Mutating a minibinder against a bacterial nucleotidyltransferase domain protein

The starting design was a 91-residue minibinder modelled against a bacterial polymerase beta nucleotidyltransferase domain-containing protein.

Target sequence: MKYPTNITNLKDFLELFFKEKNKKVKIILFGSRARNSNTKHSDIDIAIISKEDISEEIVILKELLENSLLPQKVDIINFSKAPDSLKEEILKEGKVWIDLTK

Starting binder sequence: SIEDKIRRVRDTAPLPAQRDLAERLLEQAEALERLARNPSRRGKIEVKKELRKARDAARDGRDRSYDGDERATFQAILDLIDELFDVLIAI

The two are predicted to dock like this:
């Protein structure tokens, strides 16, 4: 499996990862990158939305990203388990980045 | 050179924590030079981890600082960490 080294191939990596796990997810980019106020090395804030339980997948994903050369930190939120105030923030400012729900 | 920039930050930093961070960055710059001559994936990942730790510490220090010179020095350290990441990716 090819580990990500930039945000473009991180997107491809995430799509492949969840397709291989057969999980229907929507991934929302939020934070500075959704607001277009980021720098090149800003954190990558994502929220993952699914009707399925993706807790195990998120643990695996974090480990894989830790073993990558991607310089940015990827902050992953399991949307279904987030506090309501954070959910509201994500929906208010977030952009759909990946949609595997068809 | 990036090492010269790091030494200037170390030598002028107002806080001991900032001087310590600069020393840590020098160690990683030397590690990157060694990796450029003798690459290894394990070595590159270790540099990434150390640079991330330094970045977290510098961000926390900047966010907790009220003094302008202290904040500017933490920002200079963060800019240098970004430069070191660019080297890491290129090798």
């Amino acid at each position: 499996m090819k580990y990500p080294t930039n945000i473009t191939n991180l997107k491809d990596f995430l799509e492949l990862f969840f397709k291989e796990k057969n999980k229907k997810v929507k991934i929302i980019l939020f934070g500075s990158r959704a607001r277009n106020s980021n720098t090149k090395h800003s954190d990558i804030d994502i929220a993952i939305i699914s009707k399925e339980d993706i807790s195990e997948e998120i643990v695996i994903l974090k480990e894989l990203l830790e073993n990558s050369l991607l310089p940015q930190k990827v902050d992953i939120i399991n949307f279904s388990k987030a506090p309501d105030s954070l959910k509201e923030e994500i929906l208010k400012e977030g952009k759909v980045w990946i949609d595997l729900t068809k | 050179s990036i090492e010269d920039k790091i030494r200037r930050v170390r030598d002028t930093a107002p806080l001991p924590a900032q001087r310590d961070l600069a020393e840590r960055l020098l160690e990683q710059a030397e590690a990157l030079e060694r990796l450029a001559r003798n690459p290894s994936r394990r070595g590159k990942i270790e540099v990434k981890k150390e640079l991330r730790k330094a970045r977290d510490a510098a961000r926390d220090g900047r966010d907790r600082s009220y003094d302008g010179d202290e904040r500017a020095t933490f920002q200079a350290i963060l800019d240098l960490i970004d430069e070191l990441f660019d080297v890491l990716i290129a090798i």

No experiment stands behind the structures or binding outcomes described here; all are predictions.

The binder laid its third and fourth helices across a site made mostly of loops. Along helix 3, Arg41, Lys44, Ile45, Lys48, Arg52 and Arg55 followed the target segment from Glu66 to Gln72, packing around Leu69 and hydrogen bonding to the backbone, while binder Arg59 paired with target Asp43. On helix 4, Phe85 and Ile89 rested against target Pro71, Asp82 and Asp86 met target His41, and Asp86 also formed a salt bridge with target Lys40. Each variant was made from the baseline, meaning the best binder up to that point.

1. Mutating Arg52 to Leu gave predicted binding equivalent to that of the starting design. The arginine had formed a salt bridge with target Glu66 and hydrogen bonds to the backbone of Leu70 and Gln72, whereas leucine only grazed Pro71. New bonds from binder Lys48 to the target's Leu70 backbone and from binder Lys49 to target Asn67 may have compensated. The baseline kept Arg52.

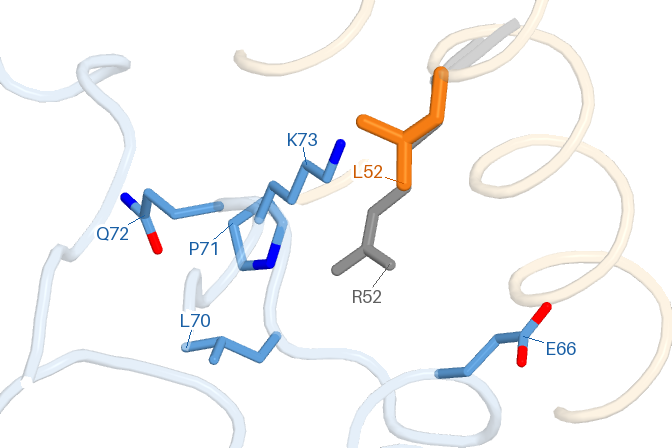
Arg52 to Leu, with the old side chain in gray, the new one in orange, and target Glu66, Leu70, Pro71, Gln72 and Lys73 in blue. Only one of the repeated predictions is pictured each time, with dashes for its possible hydrogen bonds; a bond that most other predictions lack is treated as absent in the text.

2. Ile45 to Val appeared to make no difference to predicted affinity and was not adopted. Valine, shorter by one carbon, still touched target Asn67 but no longer reached Leu69, while binder Lys49 gained contact with target Glu66.

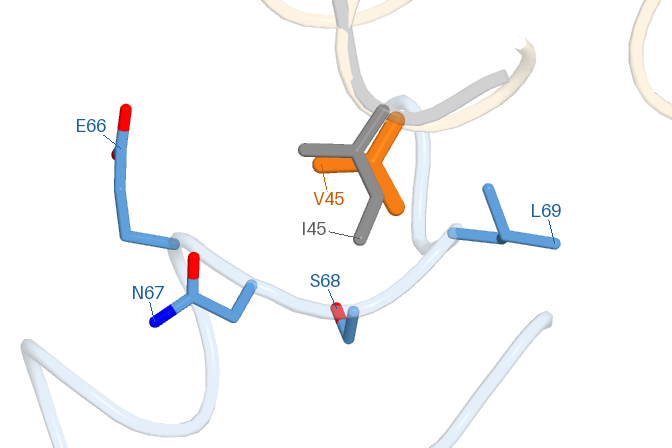
Ile45 to Val beside target Glu66, Asn67, Ser68 and Leu69.

3. After Lys48 was changed to Tyr, the binder was predicted to bind far more loosely. Lysine had lain against target Leu69 and donated hydrogen bonds to the backbone of Glu66 and Ser68. The variant could not be placed reliably on the target, so its contacts were unknown. A rigid ring probably could not replace a slender chain whose charged tip suited backbone carbonyls.

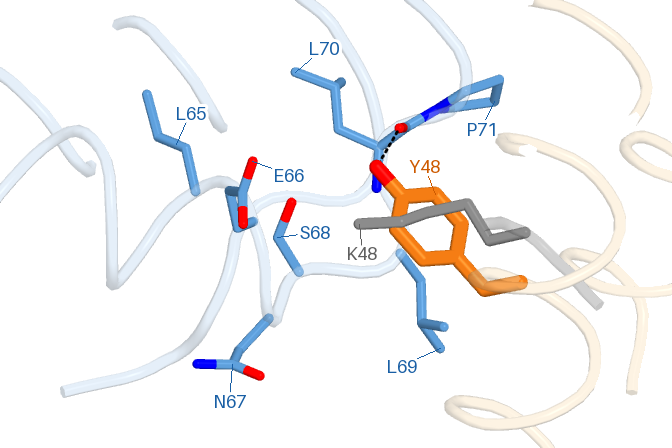
Lys48 to Tyr along the target segment from Leu65 to Pro71.

4. With the starting design still the baseline, Arg41 to Tyr raised predicted affinity. Tyrosine preserved the hydrogen bond to the backbone of target Asn67 and exchanged packing on Tyr3 for packing on Leu69. Its ring plausibly helped by covering the nonpolar leucine without sacrificing the polar contact. This variant became the baseline.

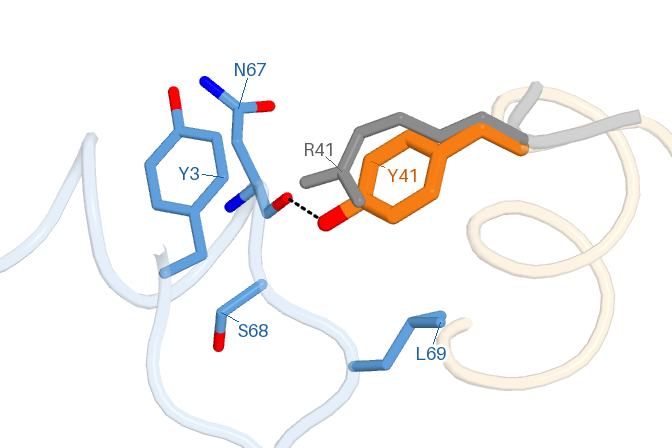
Arg41 to Tyr with target Tyr3, Asn67, Ser68 and Leu69.

5. Arg55 to Tyr was computed to be unfavorable for binding. The hydrogen bond to the backbone of target Pro71 gave way to packing against His41. Binder Arg52 also changed partners, leaving target Glu66, Leu70 and Gln72 for a salt bridge with Asp43. The new contacts apparently did not repay the loosened hold on the loop, and Arg55 stayed.

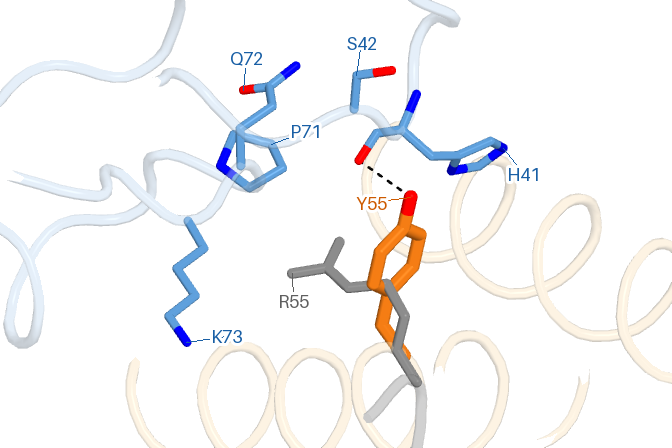
Arg55 to Tyr near target His41, Ser42, Pro71 and Gln72.

6. The variant combining Arg59 to Phe with Ile89 to Trp was predicted to be far worse than the baseline. Arginine had paired with target Asp43 and isoleucine had touched target Pro71, but no dependable arrangement emerged for their replacements. A lost charge pair, crowding by tryptophan or both could have been responsible.

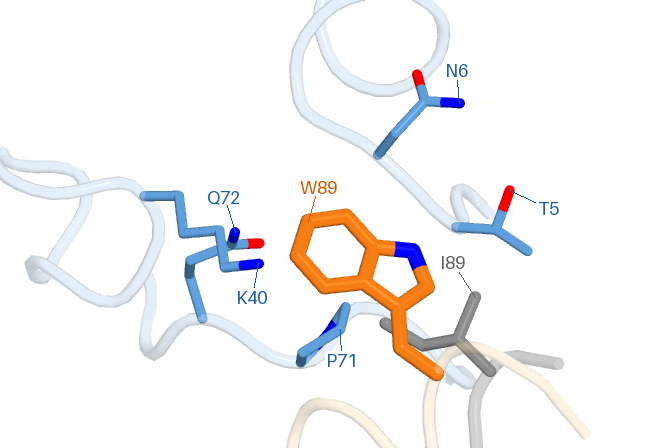
Ile89 to Trp among target Thr5, Asn6, Lys40, Pro71 and Gln72.

7. Ile45 to Val, now alongside Tyr41, again showed no evident effect on predicted affinity. Valine retained target Asn67 and Leu69 but lost Ser68, and binder Lys49 picked up target Glu66. Binder Arg52 lost its bonds to the target backbone from Leu70 to Gln72, a further suggestion that these were dispensable in some settings. Ile45 was retained.

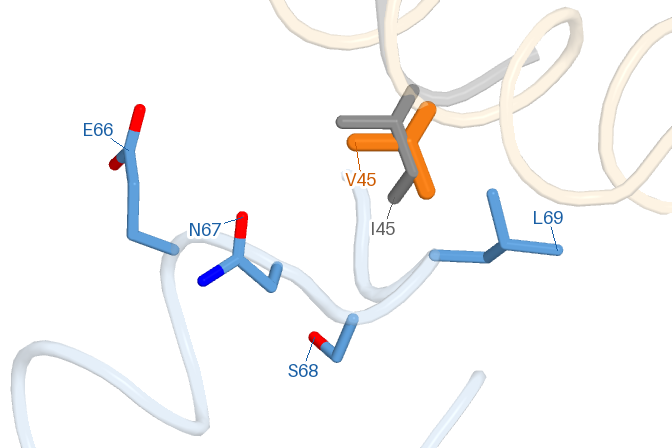
Ile45 to Val with the target stretch from Glu66 to Leu69.

8. After the mutations Tyr41 to Met and Lys44 to Leu, the binder was expected to bind more loosely. Both new side chains touched target Leu69, but the bond from position 41 to the target's Asn67 backbone disappeared, as did the backbone bonds made by binder Arg52. Methionine's lack of a side-chain hydrogen bond donor offered one explanation, although neither mutation was tested alone.

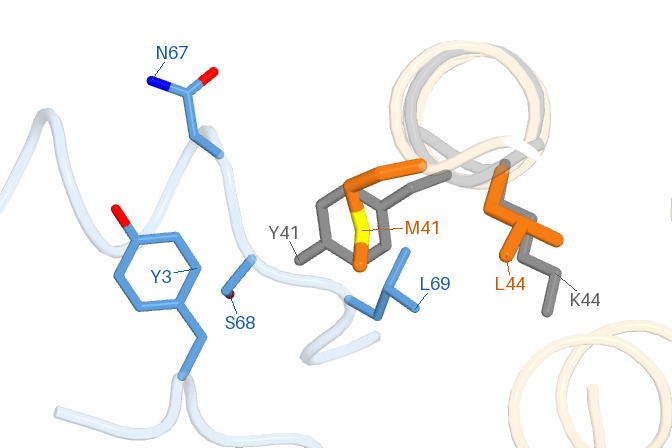
Tyr41 to Met and Lys44 to Leu near target Tyr3, Asn67 and Leu69.

9. Asp82 to Asn kept modelled affinity at the baseline level and was not carried forward. The similarly sized amide still lay against target His41, suggesting that a negative charge was not essential here. Binder Asp86 gained a hydrogen bond to that histidine, while binder Arg52 lost its bond to the target's Pro71 backbone.

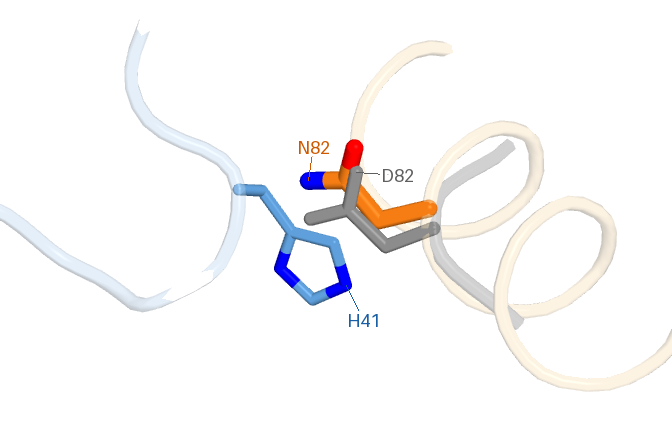
Asp82 to Asn beside target His41.

10. Asp82 to Arg was predicted to be strongly unfavorable. Where aspartate had sat against target His41, arginine left the whole binding arrangement uncertain. Since neutral asparagine had been tolerated, the likelier cause was arginine's length or positive charge rather than removal of the acid.

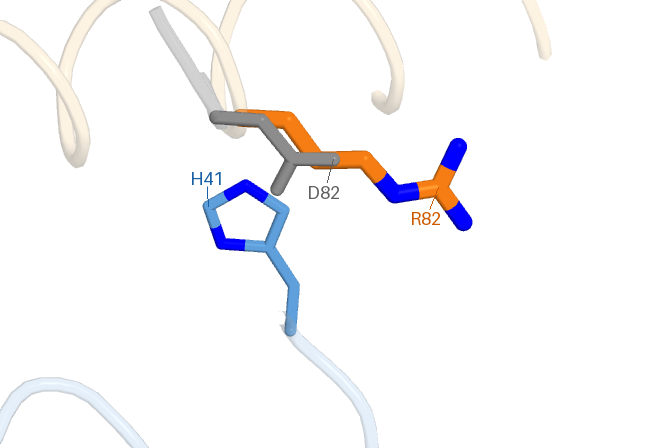
Asp82 to Arg beside target His41.

11. Phe74 to Tyr together with Ile89 to Leu gave better predicted binding than the baseline. Isoleucine had touched only target Pro71, whereas leucine, which branches farther from the backbone, also reached Thr5 and Leu69. Binder Arg59 added a hydrogen bond to the backbone of target His41. Position 74 had no lasting target contact before or after, so the broader packing at 89 was the more visible explanation, though the two effects were not separated. Both mutations joined Tyr41 in the baseline.

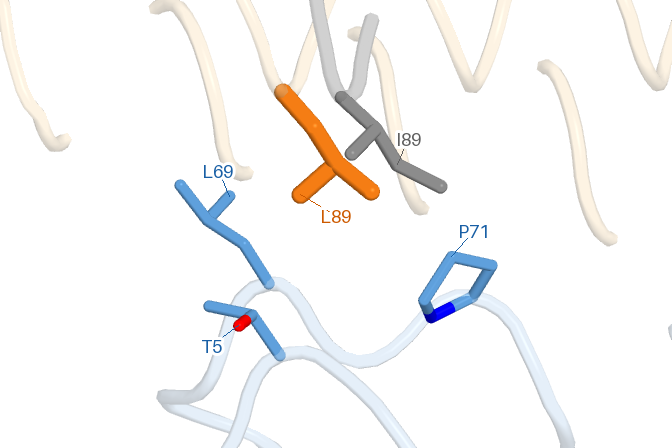
Ile89 to Leu with target Thr5, Leu69 and Pro71.

12. Leu89 to Val pointed to a loss of predicted affinity. Valine held on to target Pro71 but fell short of Thr5 and Leu69, and binder Ile45 lost contact with target Ser68. This single mutation supported the inference that leucine's reach mattered, and Leu89 stayed.

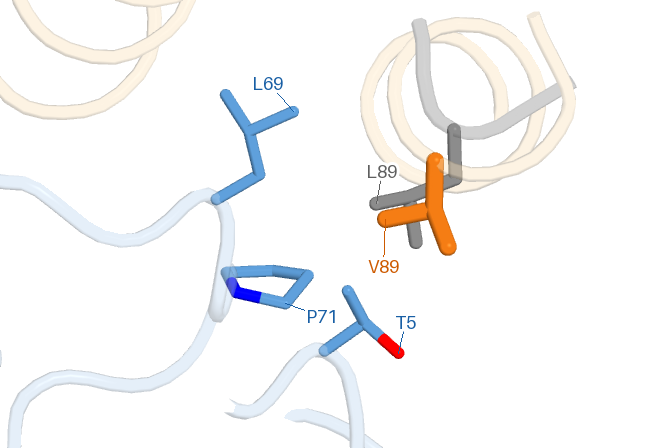
Leu89 to Val with target Thr5, Leu69 and Pro71.

13. After Lys44 was changed to Met, the binder was expected to bind much as before. Either side chain rested on target Leu69, and no other contact changed. The position seemed to use the nonpolar stem of lysine more than its charge. The baseline kept lysine.

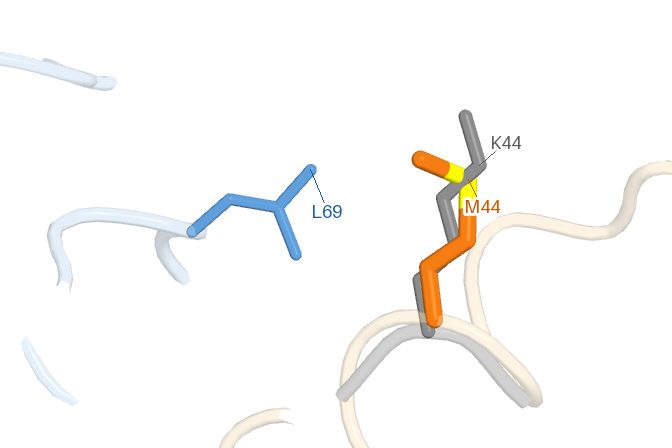
Lys44 to Met next to target Leu69.

14. Relative to the baseline, Ala31 to Arg combined with Arg55 to Tyr lowered computed affinity. Position 31, on binder helix 2, made no persistent target contact in either form. Tyr55 again traded the target's Pro71 backbone for His41. Binder Tyr41 lost its bond to target Asn67, and binder Arg52 gave up target Leu70 and Gln72 while bonding to the His41 backbone. New contacts from binder Lys49 to target Glu66 and Asn67 apparently did not compensate.

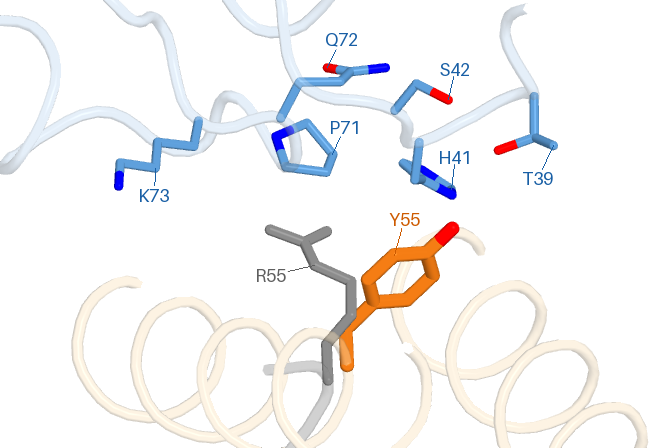
Arg55 to Tyr among target Thr39, His41, Pro71 and Lys73.

15. Arg55 to Tyr alone, on the same baseline, was strongly unfavorable in the prediction. Tyrosine once more lay against target His41 without bonding to Pro71. Binder Arg52 left target Leu70 and Gln72 for Asp43 and Lys73, and binder Arg59 lost its bond to the target's His41 backbone. The tyrosine was thus sufficient for a predicted loss, though the contacts did not establish why the loss had been smaller with Arg31 present.

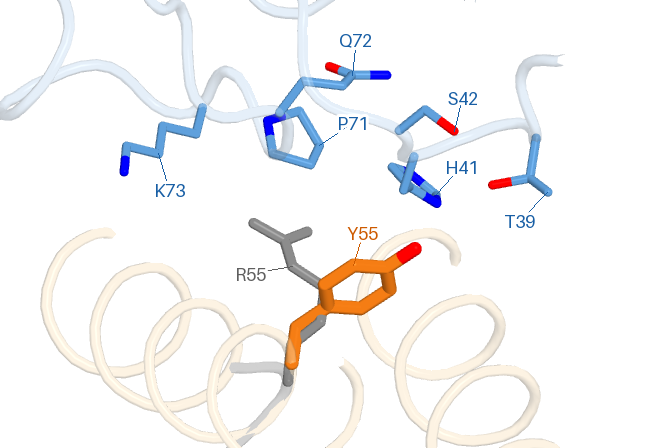
Arg55 to Tyr with target His41, Ser42, Pro71, Gln72 and Lys73.

16. The variant carrying Arg52 to Glu and Arg59 to Asn was modelled as far worse than the baseline. Arg52 had bonded to the target backbone from Leu70 to Gln72, and Arg59 had engaged target Asp43 and the His41 backbone. Neither replacement maintained any contact. A surface of carbonyls and carboxylates probably suited the arginines much better than an acid and a short amide, but the cost could not be divided between the mutations.

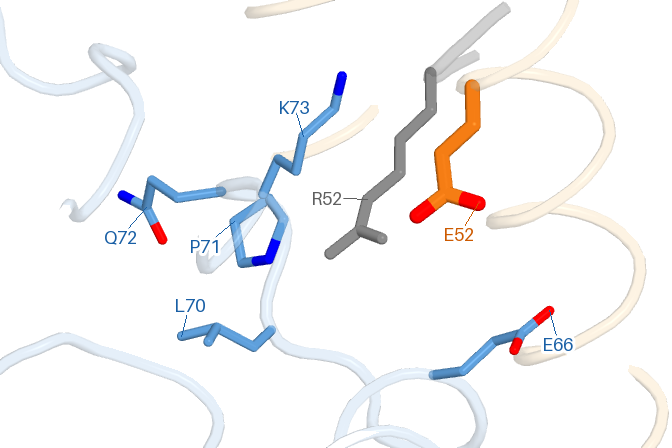
Arg52 to Glu near target Glu66, Leu70, Pro71 and Gln72.

17. Phe85 to Met signalled a large drop in predicted affinity. Methionine still touched target Pro71, but binder Arg52 lost its backbone bonds around that proline. Binder Lys48 gained a bond to the target's Leu65 backbone, and binder Lys49 reached target Glu66 and Asn67. These shifts did not explain the size of the drop, since Arg52 had let go harmlessly before. Aromatic rings stack well on proline, and a flexible chain may have been a poor substitute.

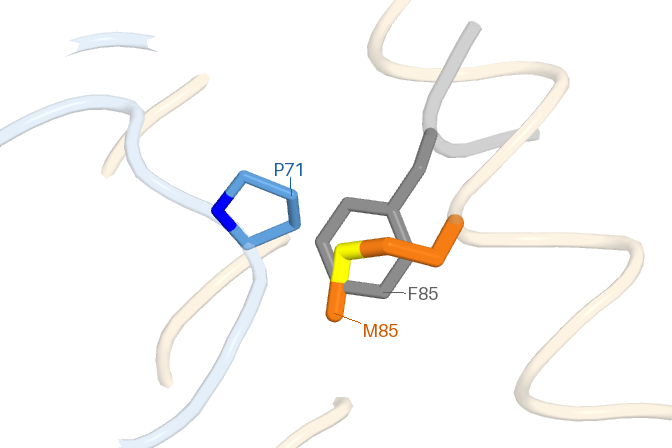
Phe85 to Met beside target Pro71.

18. After the mutations Arg55 to Lys and Asp56 to Asn, the binder was predicted to bind much more loosely. Lysine lost the bond to the target's Pro71 backbone and merely brushed His41, while asparagine lost the salt bridge that Asp56 had made with target Lys73 in the baseline. Binder Arg52 and Arg59 also shed bonds to the target backbone, and new contacts with target Leu65, Glu66 and Lys73 seemed not to offset this. Either mutation could have driven the result.

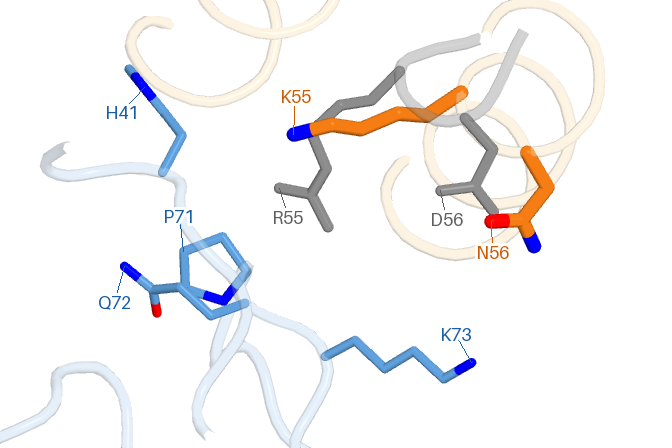
Arg55 to Lys and Asp56 to Asn with target His41, Pro71, Gln72 and Lys73.

The best design overall was variant 11, which carried Arg41 to Tyr, Phe74 to Tyr and Ile89 to Leu. Its predicted binding was far better than that of the starting design, and its interface was modelled with confidence.

Final binder sequence: SIEDKIRRVRDTAPLPAQRDLAERLLEQAEALERLARNPSYRGKIEVKKELRKARDAARDGRDRSYDGDERATYQAILDLIDELFDVLLAI

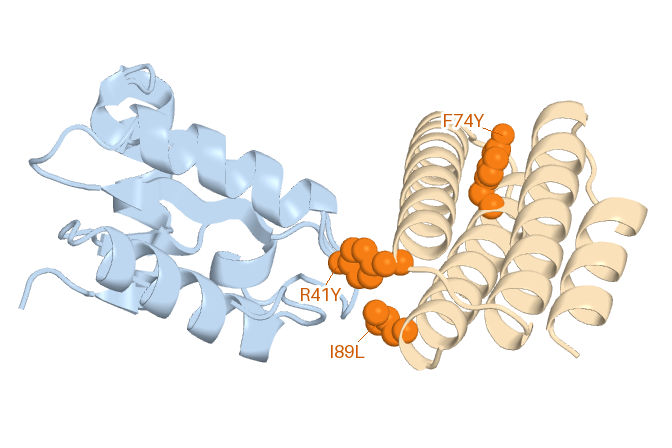
The whole final complex, with the target in pale blue, the binder in pale orange and the side chains that differ from the start as orange spheres.

The predictions favored a binder that covered target Leu69 and Pro71 with well-fitted nonpolar groups. On the binder, this meant a tyrosine at 41 that could both pack and hydrogen bond, an aromatic ring at 85, and a leucine at 89 that also reached target Thr5. Around this patch, they favored long, positively charged donors for the target's backbone, namely binder Lys48, Arg55 and Arg59, the last also pairing with target Asp43. Binder Asp56 and Asp86 complemented target Lys73 and Lys40, although positions 56 and 59 were changed only in double mutants and 86 was never varied.

Binder Arg52 also bonded to the backbone but could give way to leucine in the starting design, and methionine at 44, valine at 45 and asparagine at 82 were likewise tolerated without gain. The predictions argued against tyrosine at 48 or 55, arginine at 82, methionine at 85 and valine at 89, and against paired mutations that stripped polar contacts from helix 3.